# Nanobody variants against a MoaD family protein

The target is a MoaD family protein, or possibly one domain of it, from the bacterial candidate phyla. The modelled binding site spanned a strand surface, neighbouring helical residues and several loops, including the C-terminal tail.

Target sequence: MAVRVYIPTPFRRATKNKDQVELEAADIRRLLEQLEAEFSGLRGLVRNEQGEVHDHVNIYVNSEAIEALQGLATPLKDGDEVAIIPALAGGR

Starting nanobody sequence: QVQLQESGGGLVQPGGSLRLSCAASGFTFSDYSMSWVRQAPGEGREWVSYIHKGGNLTYYADSVKGRFTIARDNVKNTLYLLMDSLKSDDTAVYYCARIREDGPSIGDVDFLDVWGQGTQVTVSS

A model of the two together, with the target as the first chain:
């Protein structure tokens, strides 16, 4: 089972210049935990110390924002595409 | 010098359409992902849309999804926002912005390093 994760340009050095990575995870929370474990340079960039996604970062599963789904508990399946997209702090 | 210059704003009736353009100069446009951001009077800035530097990955704020289309022409160094089915809530100054290429420091929240001057879109009946 593999989920493809798009890495935006500002984070690419933390993923060794890869703009896509493949991971196995049952939900978004697990995906982000595994992403940070594999690429320690991402720690603190996507999520705060409490494990919450920063206001200036949006996460999409198959073009749907996770806020329109189940948030960090959004389940993932083989072939899903996840995107980490920089946005604006404090405004949506 | 690095510049972004928006155009194409104007006054339009609800249900109408507009195409915004953003001319880029002073940098290699095709190396940068880009966003549109808007600001209504008396409100904070709202992210609208994002496009990957290669042009084939696009994402939208929920408020505009299905109505707006971001596009780019890397030969003409131009970013576009095609706006359909416009509503009064879309009234704002629209900015194009460049996504920084260098990685942020921990705690750095500013991913947009170059901004245009903005173009006014007004939707009124």
């Amino acid at each position: 089972m593999a989920v493809r994760v798009y890495i935006p340009t500002p984070f690419r050095r933390a993923t060794k210049n890869k703009d896509q990575v493949e991971l196995e995870a049952a939900d978004i929370r697990r995906l982000l935990e595994q992403l940070e474990a594999e690429f320690s340079g991402l720690r603190g960039l996507v999520r705060n110390e409490q494990g919450e996604v920063h206001d200036h970062v949006n996460i999409y599963v198959n073009s749907e924002a996770i806020e329109a789904l189940q948030g960090l508990a959004t389940p993932l399946k083989d072939g899903d595409e996840v995107a980490i997209i920089p946005a604006l702090a404090g405004g949506r | 010098q690095v510049q972004l210059q928006e155009s194409g704003g104007g006054l339009v009736q609800p249900g109408g359409s507009l195409r915004l353009s953003c001319a880029a100069s002073g940098f290699t446009f095709s190396d940068y992902s880009m966003s549109w951001v808007r600001q209504a009077p008396g409100e904070g800035r709202e992210w609208v849309s994002y496009i990957h530097k290669g042009g084939n990955l696009t994402y939208y704020a929920d408020s505009v999804k299905g109505r707006f289309t971001i596009a780019r022409d890397n030969v003409k160094n131009t970013l576009y926002l095609l706006m359909d089915s416009l509503k009064s809530d879309d009234t704002a100054v629209y900015y194009c912005a460049r996504i920084r290429e260098d990685g942020p420091s921990i705690g750095d929240v500013d991913f947009l390093d170059v901004w245009g001057q903005g173009t006014q879109v007004t939707v009124s009946s």

All structures and outcomes described here are a model's predictions, plausible but not verified by experiment. Residues are numbered sequentially along each chain, not by an antibody scheme.

At the start, the binder's CDR2 lay against target Tyr6, Tyr60, Ala83 and Ile85. CDR3 covered target Pro10, Phe11, His56 and Pro86, while framework residues met Ala87 and Leu88 in the target's tail. Each step was made on the best design so far and compared with it.

## 1. His52 to Leu

Mutating His52 to Leu in CDR2 was predicted to diminish binding sharply, and the mutation was dropped. Histidine had rested against target Tyr6 and hydrogen-bonded to it. The leucine variant could not be placed reliably on the target, leaving no new contacts to interpret.

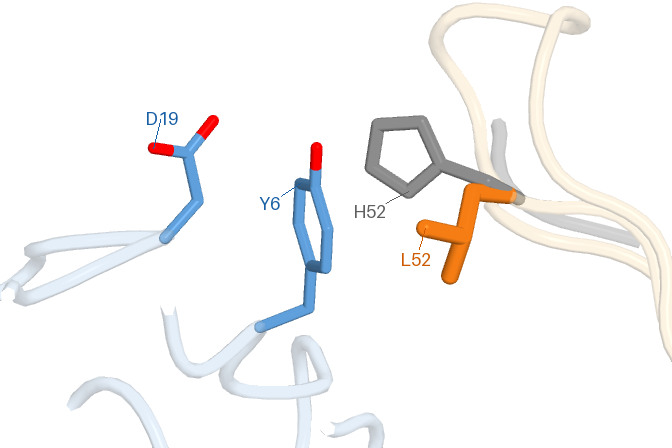
His52 to Leu near target Tyr6 and Asp19, with the old side chain in gray, the new one in orange and target residues in blue. The close-ups each come from a single predicted structure, whose polar contacts are dashed; the text goes by what most predictions agree on, which may be fewer bonds.

## 2. His52 to Ile

His52 to Ile left predicted binding about the same, so the starting design stayed. Isoleucine touched target Tyr6 without a hydrogen bond, while binder Leu57 lost contact with that tyrosine and binder Leu112 with target Leu88. The histidine's hydrogen bond therefore seemed dispensable, and its loss could not explain the leucine result.

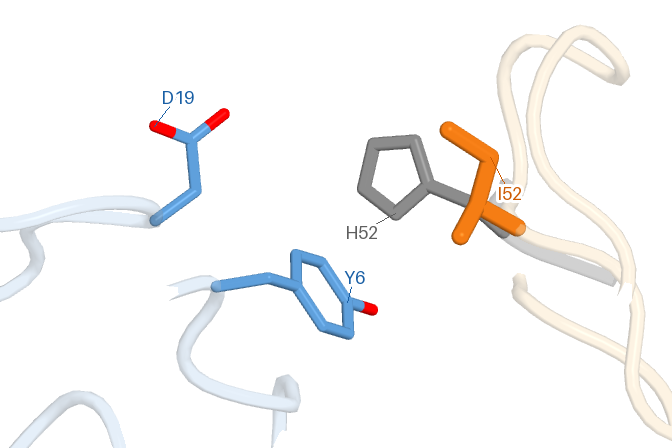
His52 to Ile beside target Tyr6 and Asp19.

## 3. Phe111 to Asn

With Phe111 to Asn in CDR3, the nanobody was expected to be a far weaker binder, and phenylalanine was retained. Its ring had nestled among target Pro10, Phe11, His56 and Pro86. The variant gave no dependable complex, perhaps because a small polar amide could not cover this largely nonpolar patch.

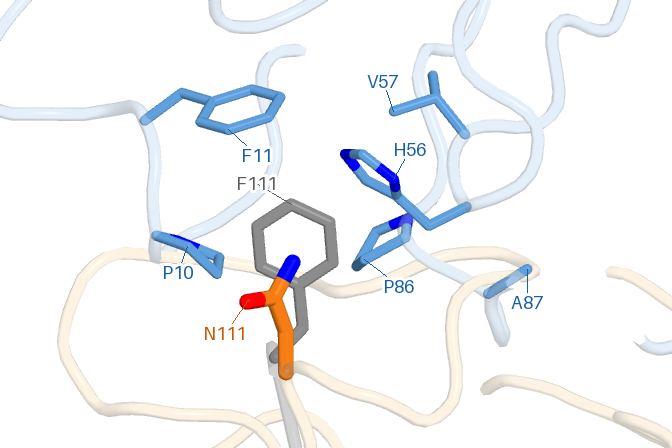
Phe111 to Asn, overlaid on the earlier design's pose, among target Pro10, Phe11, His56 and Pro86.

## 4. Phe111 to His

Phe111 to His was also predicted to diminish binding greatly and was discarded. Again the binding geometry was uncertain. Histidine is aromatic but smaller and more polar than phenylalanine, which suggested that a flat ring alone did not satisfy the patch between target Pro10 and Pro86.

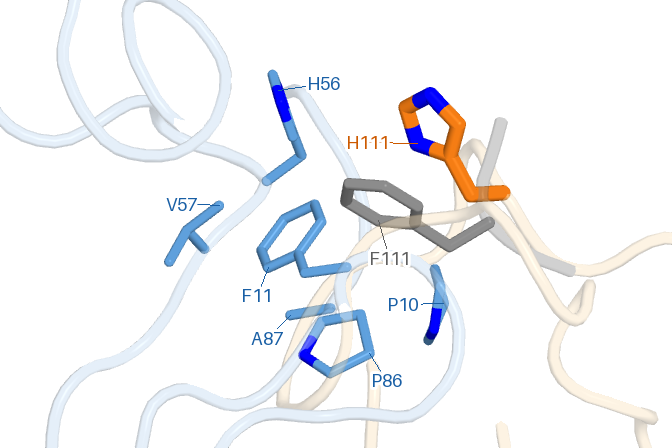
Phe111 to His, overlaid on the earlier design's pose, with target Pro10, Phe11, His56 and Pro86.

## 5. Leu112 to Phe

Leu112 to Phe in CDR3 was predicted to boost binding and was carried forward. Leucine had reached only target Leu88, whereas the broader ring also lay against Ala87, probably burying more of the nonpolar tail. Elsewhere, binder Arg100 gained a backbone hydrogen bond to target Thr9, and binder Asp102 formed a salt bridge with target Arg13. Binder His52 lost its hydrogen bond to target Tyr6.

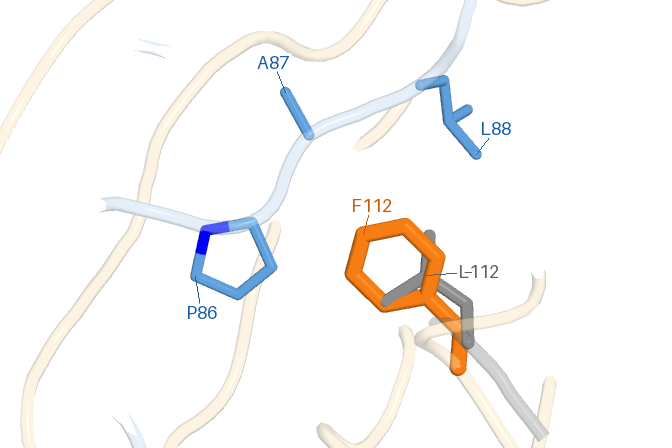
Leu112 to Phe alongside target Pro86, Ala87 and Leu88.

## 6. Ser33 to Asp

The variant with Ser33 to Asp in CDR1 was expected to be a stronger binder and became the best design so far. Serine had only grazed target Tyr6. Aspartate hydrogen-bonded to both the backbone and side chain of target Thr9, although binder Arg100 gave up its bond to that residue. Thr9 lies at the start of a helix, where exposed backbone amides often suit a carboxylate, a plausible reason for the gain.

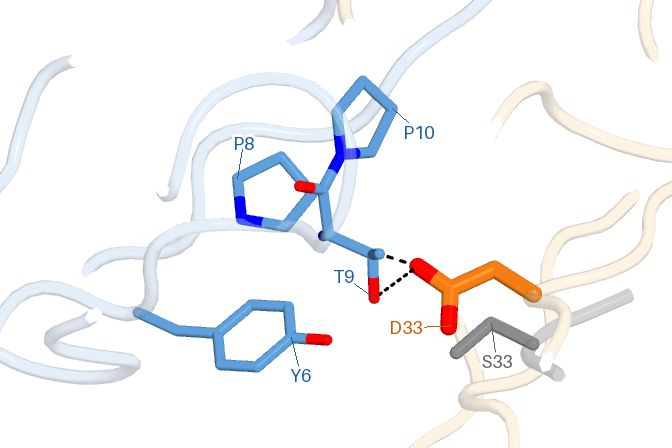
Ser33 to Asp with target Tyr6, Pro8, Thr9 and Pro10.

## 7. Phe112 to Arg

Phe112 to Arg was predicted to diminish binding substantially and was not kept. The ring's contacts with target Ala87 and Leu88 gave way to a hydrogen bond to the Pro86 backbone. Binder Tyr50 lost its hydrogen bond to target Tyr6, and binder Ile99 came away from target Pro86. New interactions, of binder Asp33 with target Tyr6 and Arg12 and of binder Pro104 with target Pro10, apparently could not offset placing a charge against the nonpolar tail.

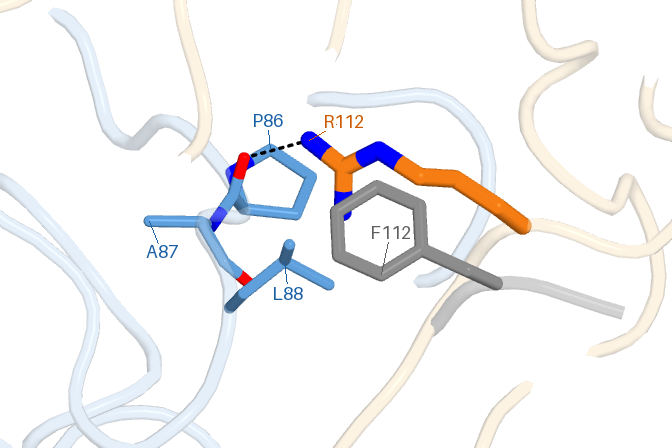
Phe112 to Arg next to target Pro86, Ala87 and Leu88.

## 8. Phe111 to Ile

A much weaker binder was expected from Phe111 to Ile, so it was set aside. Phenylalanine had by now spanned target Pro10, Phe11, His56, Val57 and Pro86, but isoleucine reached only Pro86. Being hydrophobic seemed insufficient without the ring's length and shape.

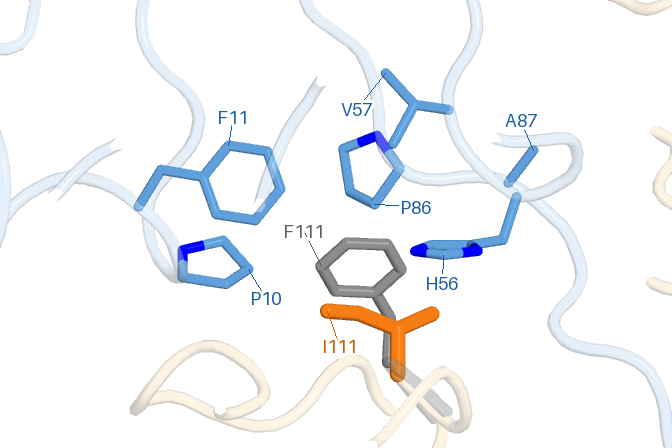
Phe111 to Ile among target Pro10, Phe11, His56, Val57 and Pro86.

## 9. Lys53 to Pro

Lys53 to Pro in CDR2 was predicted to boost binding greatly and was adopted. Lysine had held its positive charge near target Arg12, while proline merely brushed target Tyr6 and Thr9. The gain came despite the loss of the salt bridge between binder Asp102 and target Arg13. Relief of charge repulsion was a likely cause, possibly helped by proline stiffening the loop.

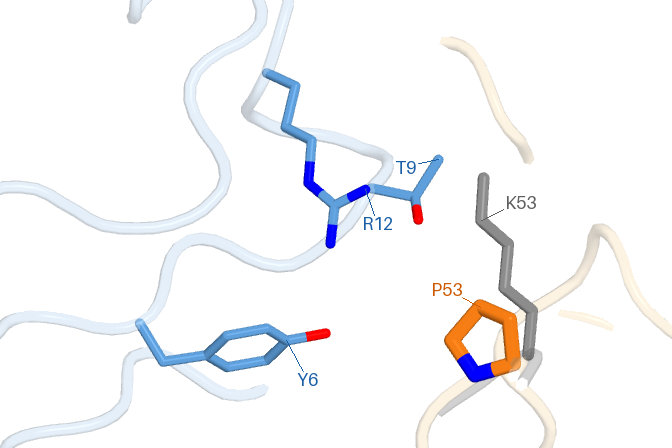
Lys53 to Pro near target Tyr6, Thr9 and Arg12.

## 10. Phe112 to Arg

Repeated with Pro53 in place, Phe112 to Arg was again expected to give a far weaker binder and was rejected. Arginine now hydrogen-bonded to the backbone of target Pro86 and Ala87 and still touched Leu88, but lacked the ring's packing against Ala87. Binder Tyr50 separated from target Tyr6, as did binder Ile99 from target Pro86. Binder Asp33 and Asp108 gained hydrogen bonds to target Tyr6 and His56, respectively, yet polar contacts appeared a poor exchange for nonpolar fit.

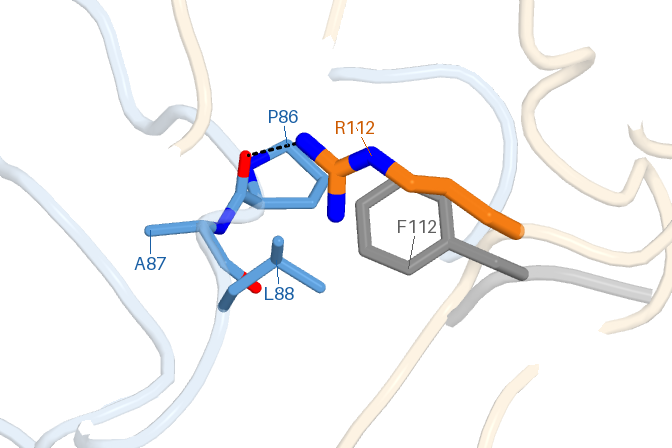
Phe112 to Arg with target Pro86, Ala87 and Leu88.

## 11. Pro104 to Val

Predicted binding was essentially unchanged by Pro104 to Val in CDR3, and proline stayed. It had made only glancing contact with target Leu45. Valine settled against target Pro10, Phe11 and Leu45 and formed a hydrogen bond between its own backbone and that of Pro10. The contacts did not explain why this brought no benefit.

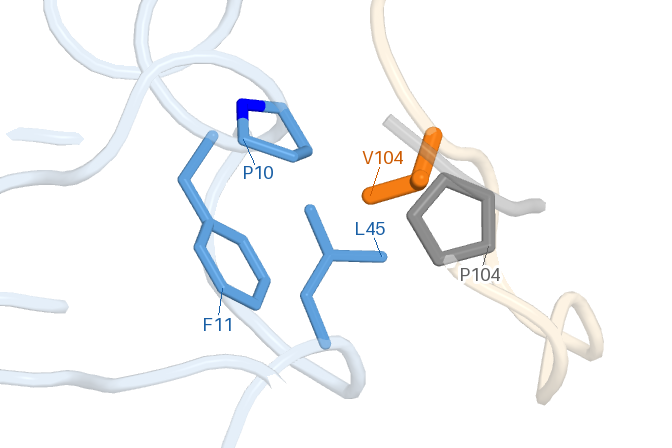
Pro104 to Val beside target Pro10, Phe11 and Leu45.

## 12. Phe111 to Asp

Phe111 to Asp was predicted to diminish binding severely and went no further. Of the patch that the ring had covered, aspartate only skimmed target Pro86. Binder Asp33 also lost its bond to the backbone of target Thr9, and binder Val109 left target His56. A short, charged side chain probably left the patch unfilled while being costly to remove from water.

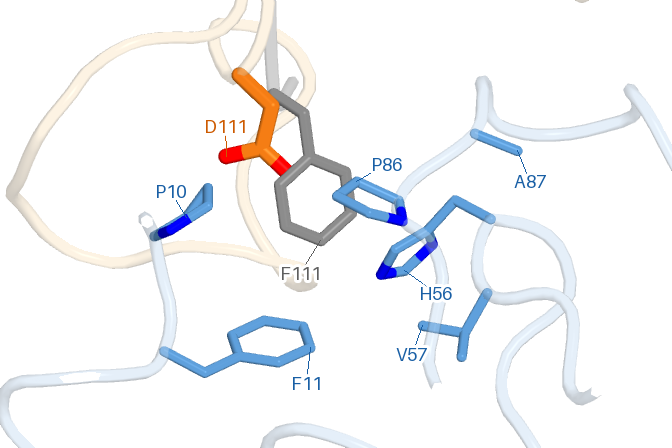
Phe111 to Asp among target Pro10, Phe11, His56, Val57 and Pro86.

## 13. Pro53 to His

The Pro53 to His variant was expected to be a weaker binder, so proline remained. Histidine lightly touched target Thr9 and Arg12, much as proline had touched Tyr6 and Thr9. However, the hydrogen bond from binder Asp33 to the backbone of target Thr9 disappeared, suggesting that proline helped position nearby binder residues.

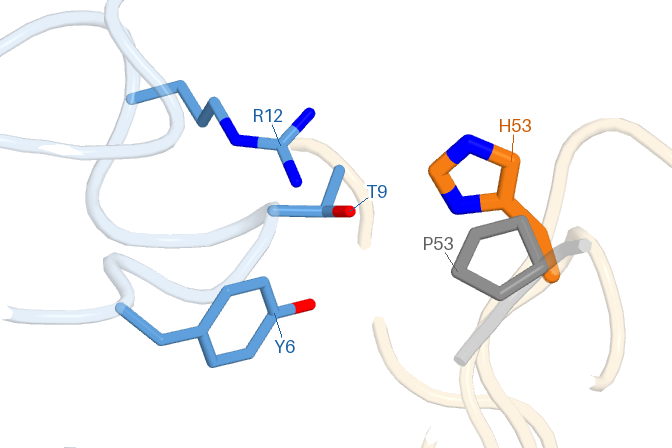
Pro53 to His near target Tyr6, Thr9 and Arg12.

## 14. Tyr59 to Ile

Tyr59 to Ile in CDR2 was predicted to diminish binding steeply and was dropped. Isoleucine kept the tyrosine's contacts with target Tyr60 and Ser63 but not those with Ala83 and Ile85. Binder Trp47 also lost target Tyr60 and Ala87, and binder Tyr50 its hydrogen bond to target Tyr6, though binder Asp33 gained a salt bridge with target Arg12. The ring likely both covered the strand surface and supported its aromatic neighbours.

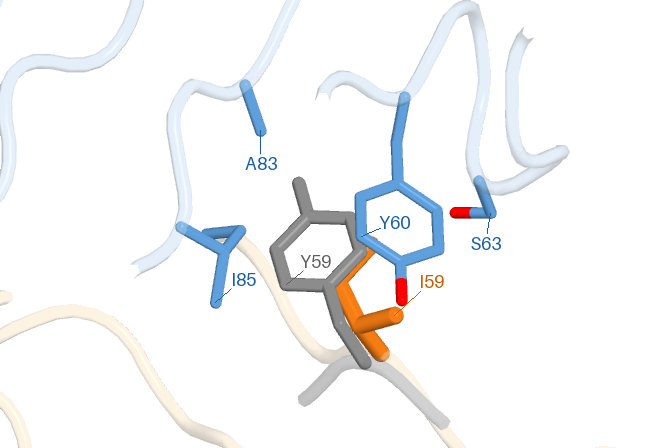
Tyr59 to Ile facing target Tyr60, Ser63, Ala83 and Ile85.

## 15. Phe112 to Leu

A weaker binder was expected from Phe112 to Leu, and phenylalanine was kept. Restoring the starting residue preserved contact with target Leu88 but gave up Ala87. This agreed with step 5 and supported the inference that wider coverage of the tail mattered.

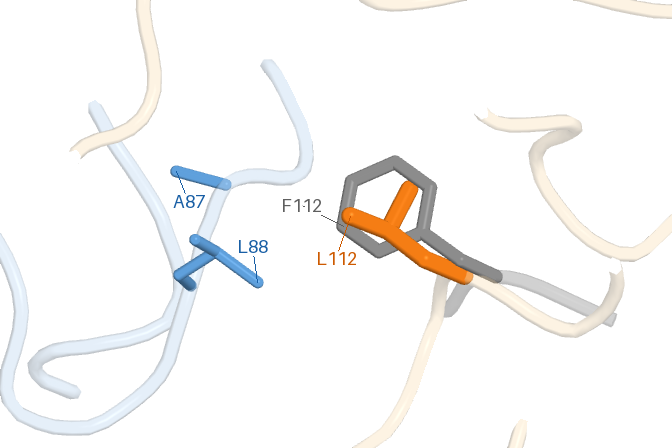
Phe112 to Leu beside target Ala87 and Leu88.

## 16. Phe111 to Pro

Phe111 to Pro was predicted to diminish binding greatly and was not adopted. Proline touched target Pro86 and Ala87 but no longer reached Pro10, Phe11, His56 or Val57. Binder Tyr50 lost contact with target Pro86, and binder Phe112 with target Ala87. Proline was probably too compact for the patch and may also have distorted CDR3.

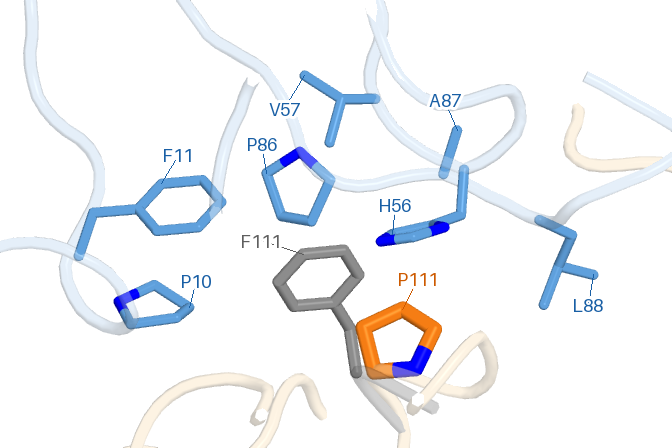
Phe111 to Pro with target Pro10, Phe11, His56, Val57, Pro86 and Ala87.

## The best design and what the target wants

The best design combined Ser33 to Asp, Lys53 to Pro and Leu112 to Phe. It was expected to be a far stronger binder than the start, and its interface was modelled with confidence.

Final nanobody sequence: QVQLQESGGGLVQPGGSLRLSCAASGFTFSDYDMSWVRQAPGEGREWVSYIHPGGNLTYYADSVKGRFTIARDNVKNTLYLLMDSLKSDDTAVYYCARIREDGPSIGDVDFFDVWGQGTQVTVSS

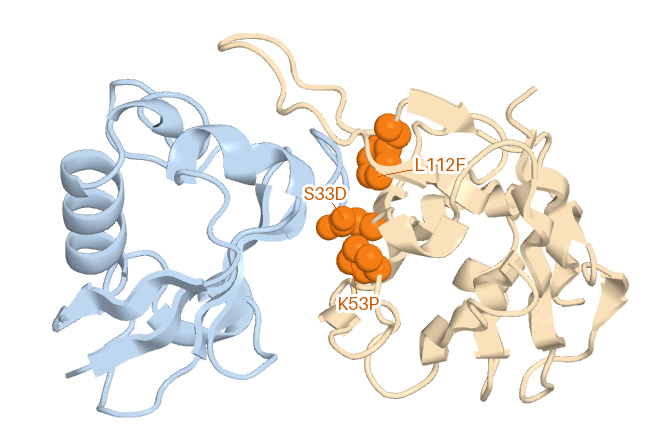
The whole final complex, with the target in pale blue, the binder in pale orange and the side chains that differ from the start as orange spheres.

The predictions favored aromatic side chains across the nonpolar parts of the site. Binder Phe111 covered target Pro10, Phe11, His56, Val57 and Pro86, and every replacement tried fared far worse. Binder Phe112 suited target Ala87 and Leu88, while binder Tyr59 reached across the strands to target Ala83 and Ile85. Binder Trp47 and Tyr50 also made broad contacts, and binder Lys65 paired with target Glu64, but none of these was mutated.

Near the target's Thr9 and Arg12, the predictions favored a hydrogen-bond-accepting aspartate at binder position 33 and a compact, neutral proline at 53. Position 52 tolerated isoleucine but not leucine, for reasons that remained unclear. The results argued against a positive charge near target Arg12, arginine against the tail, and smaller side chains in place of the rings at binder positions 59, 111 and 112.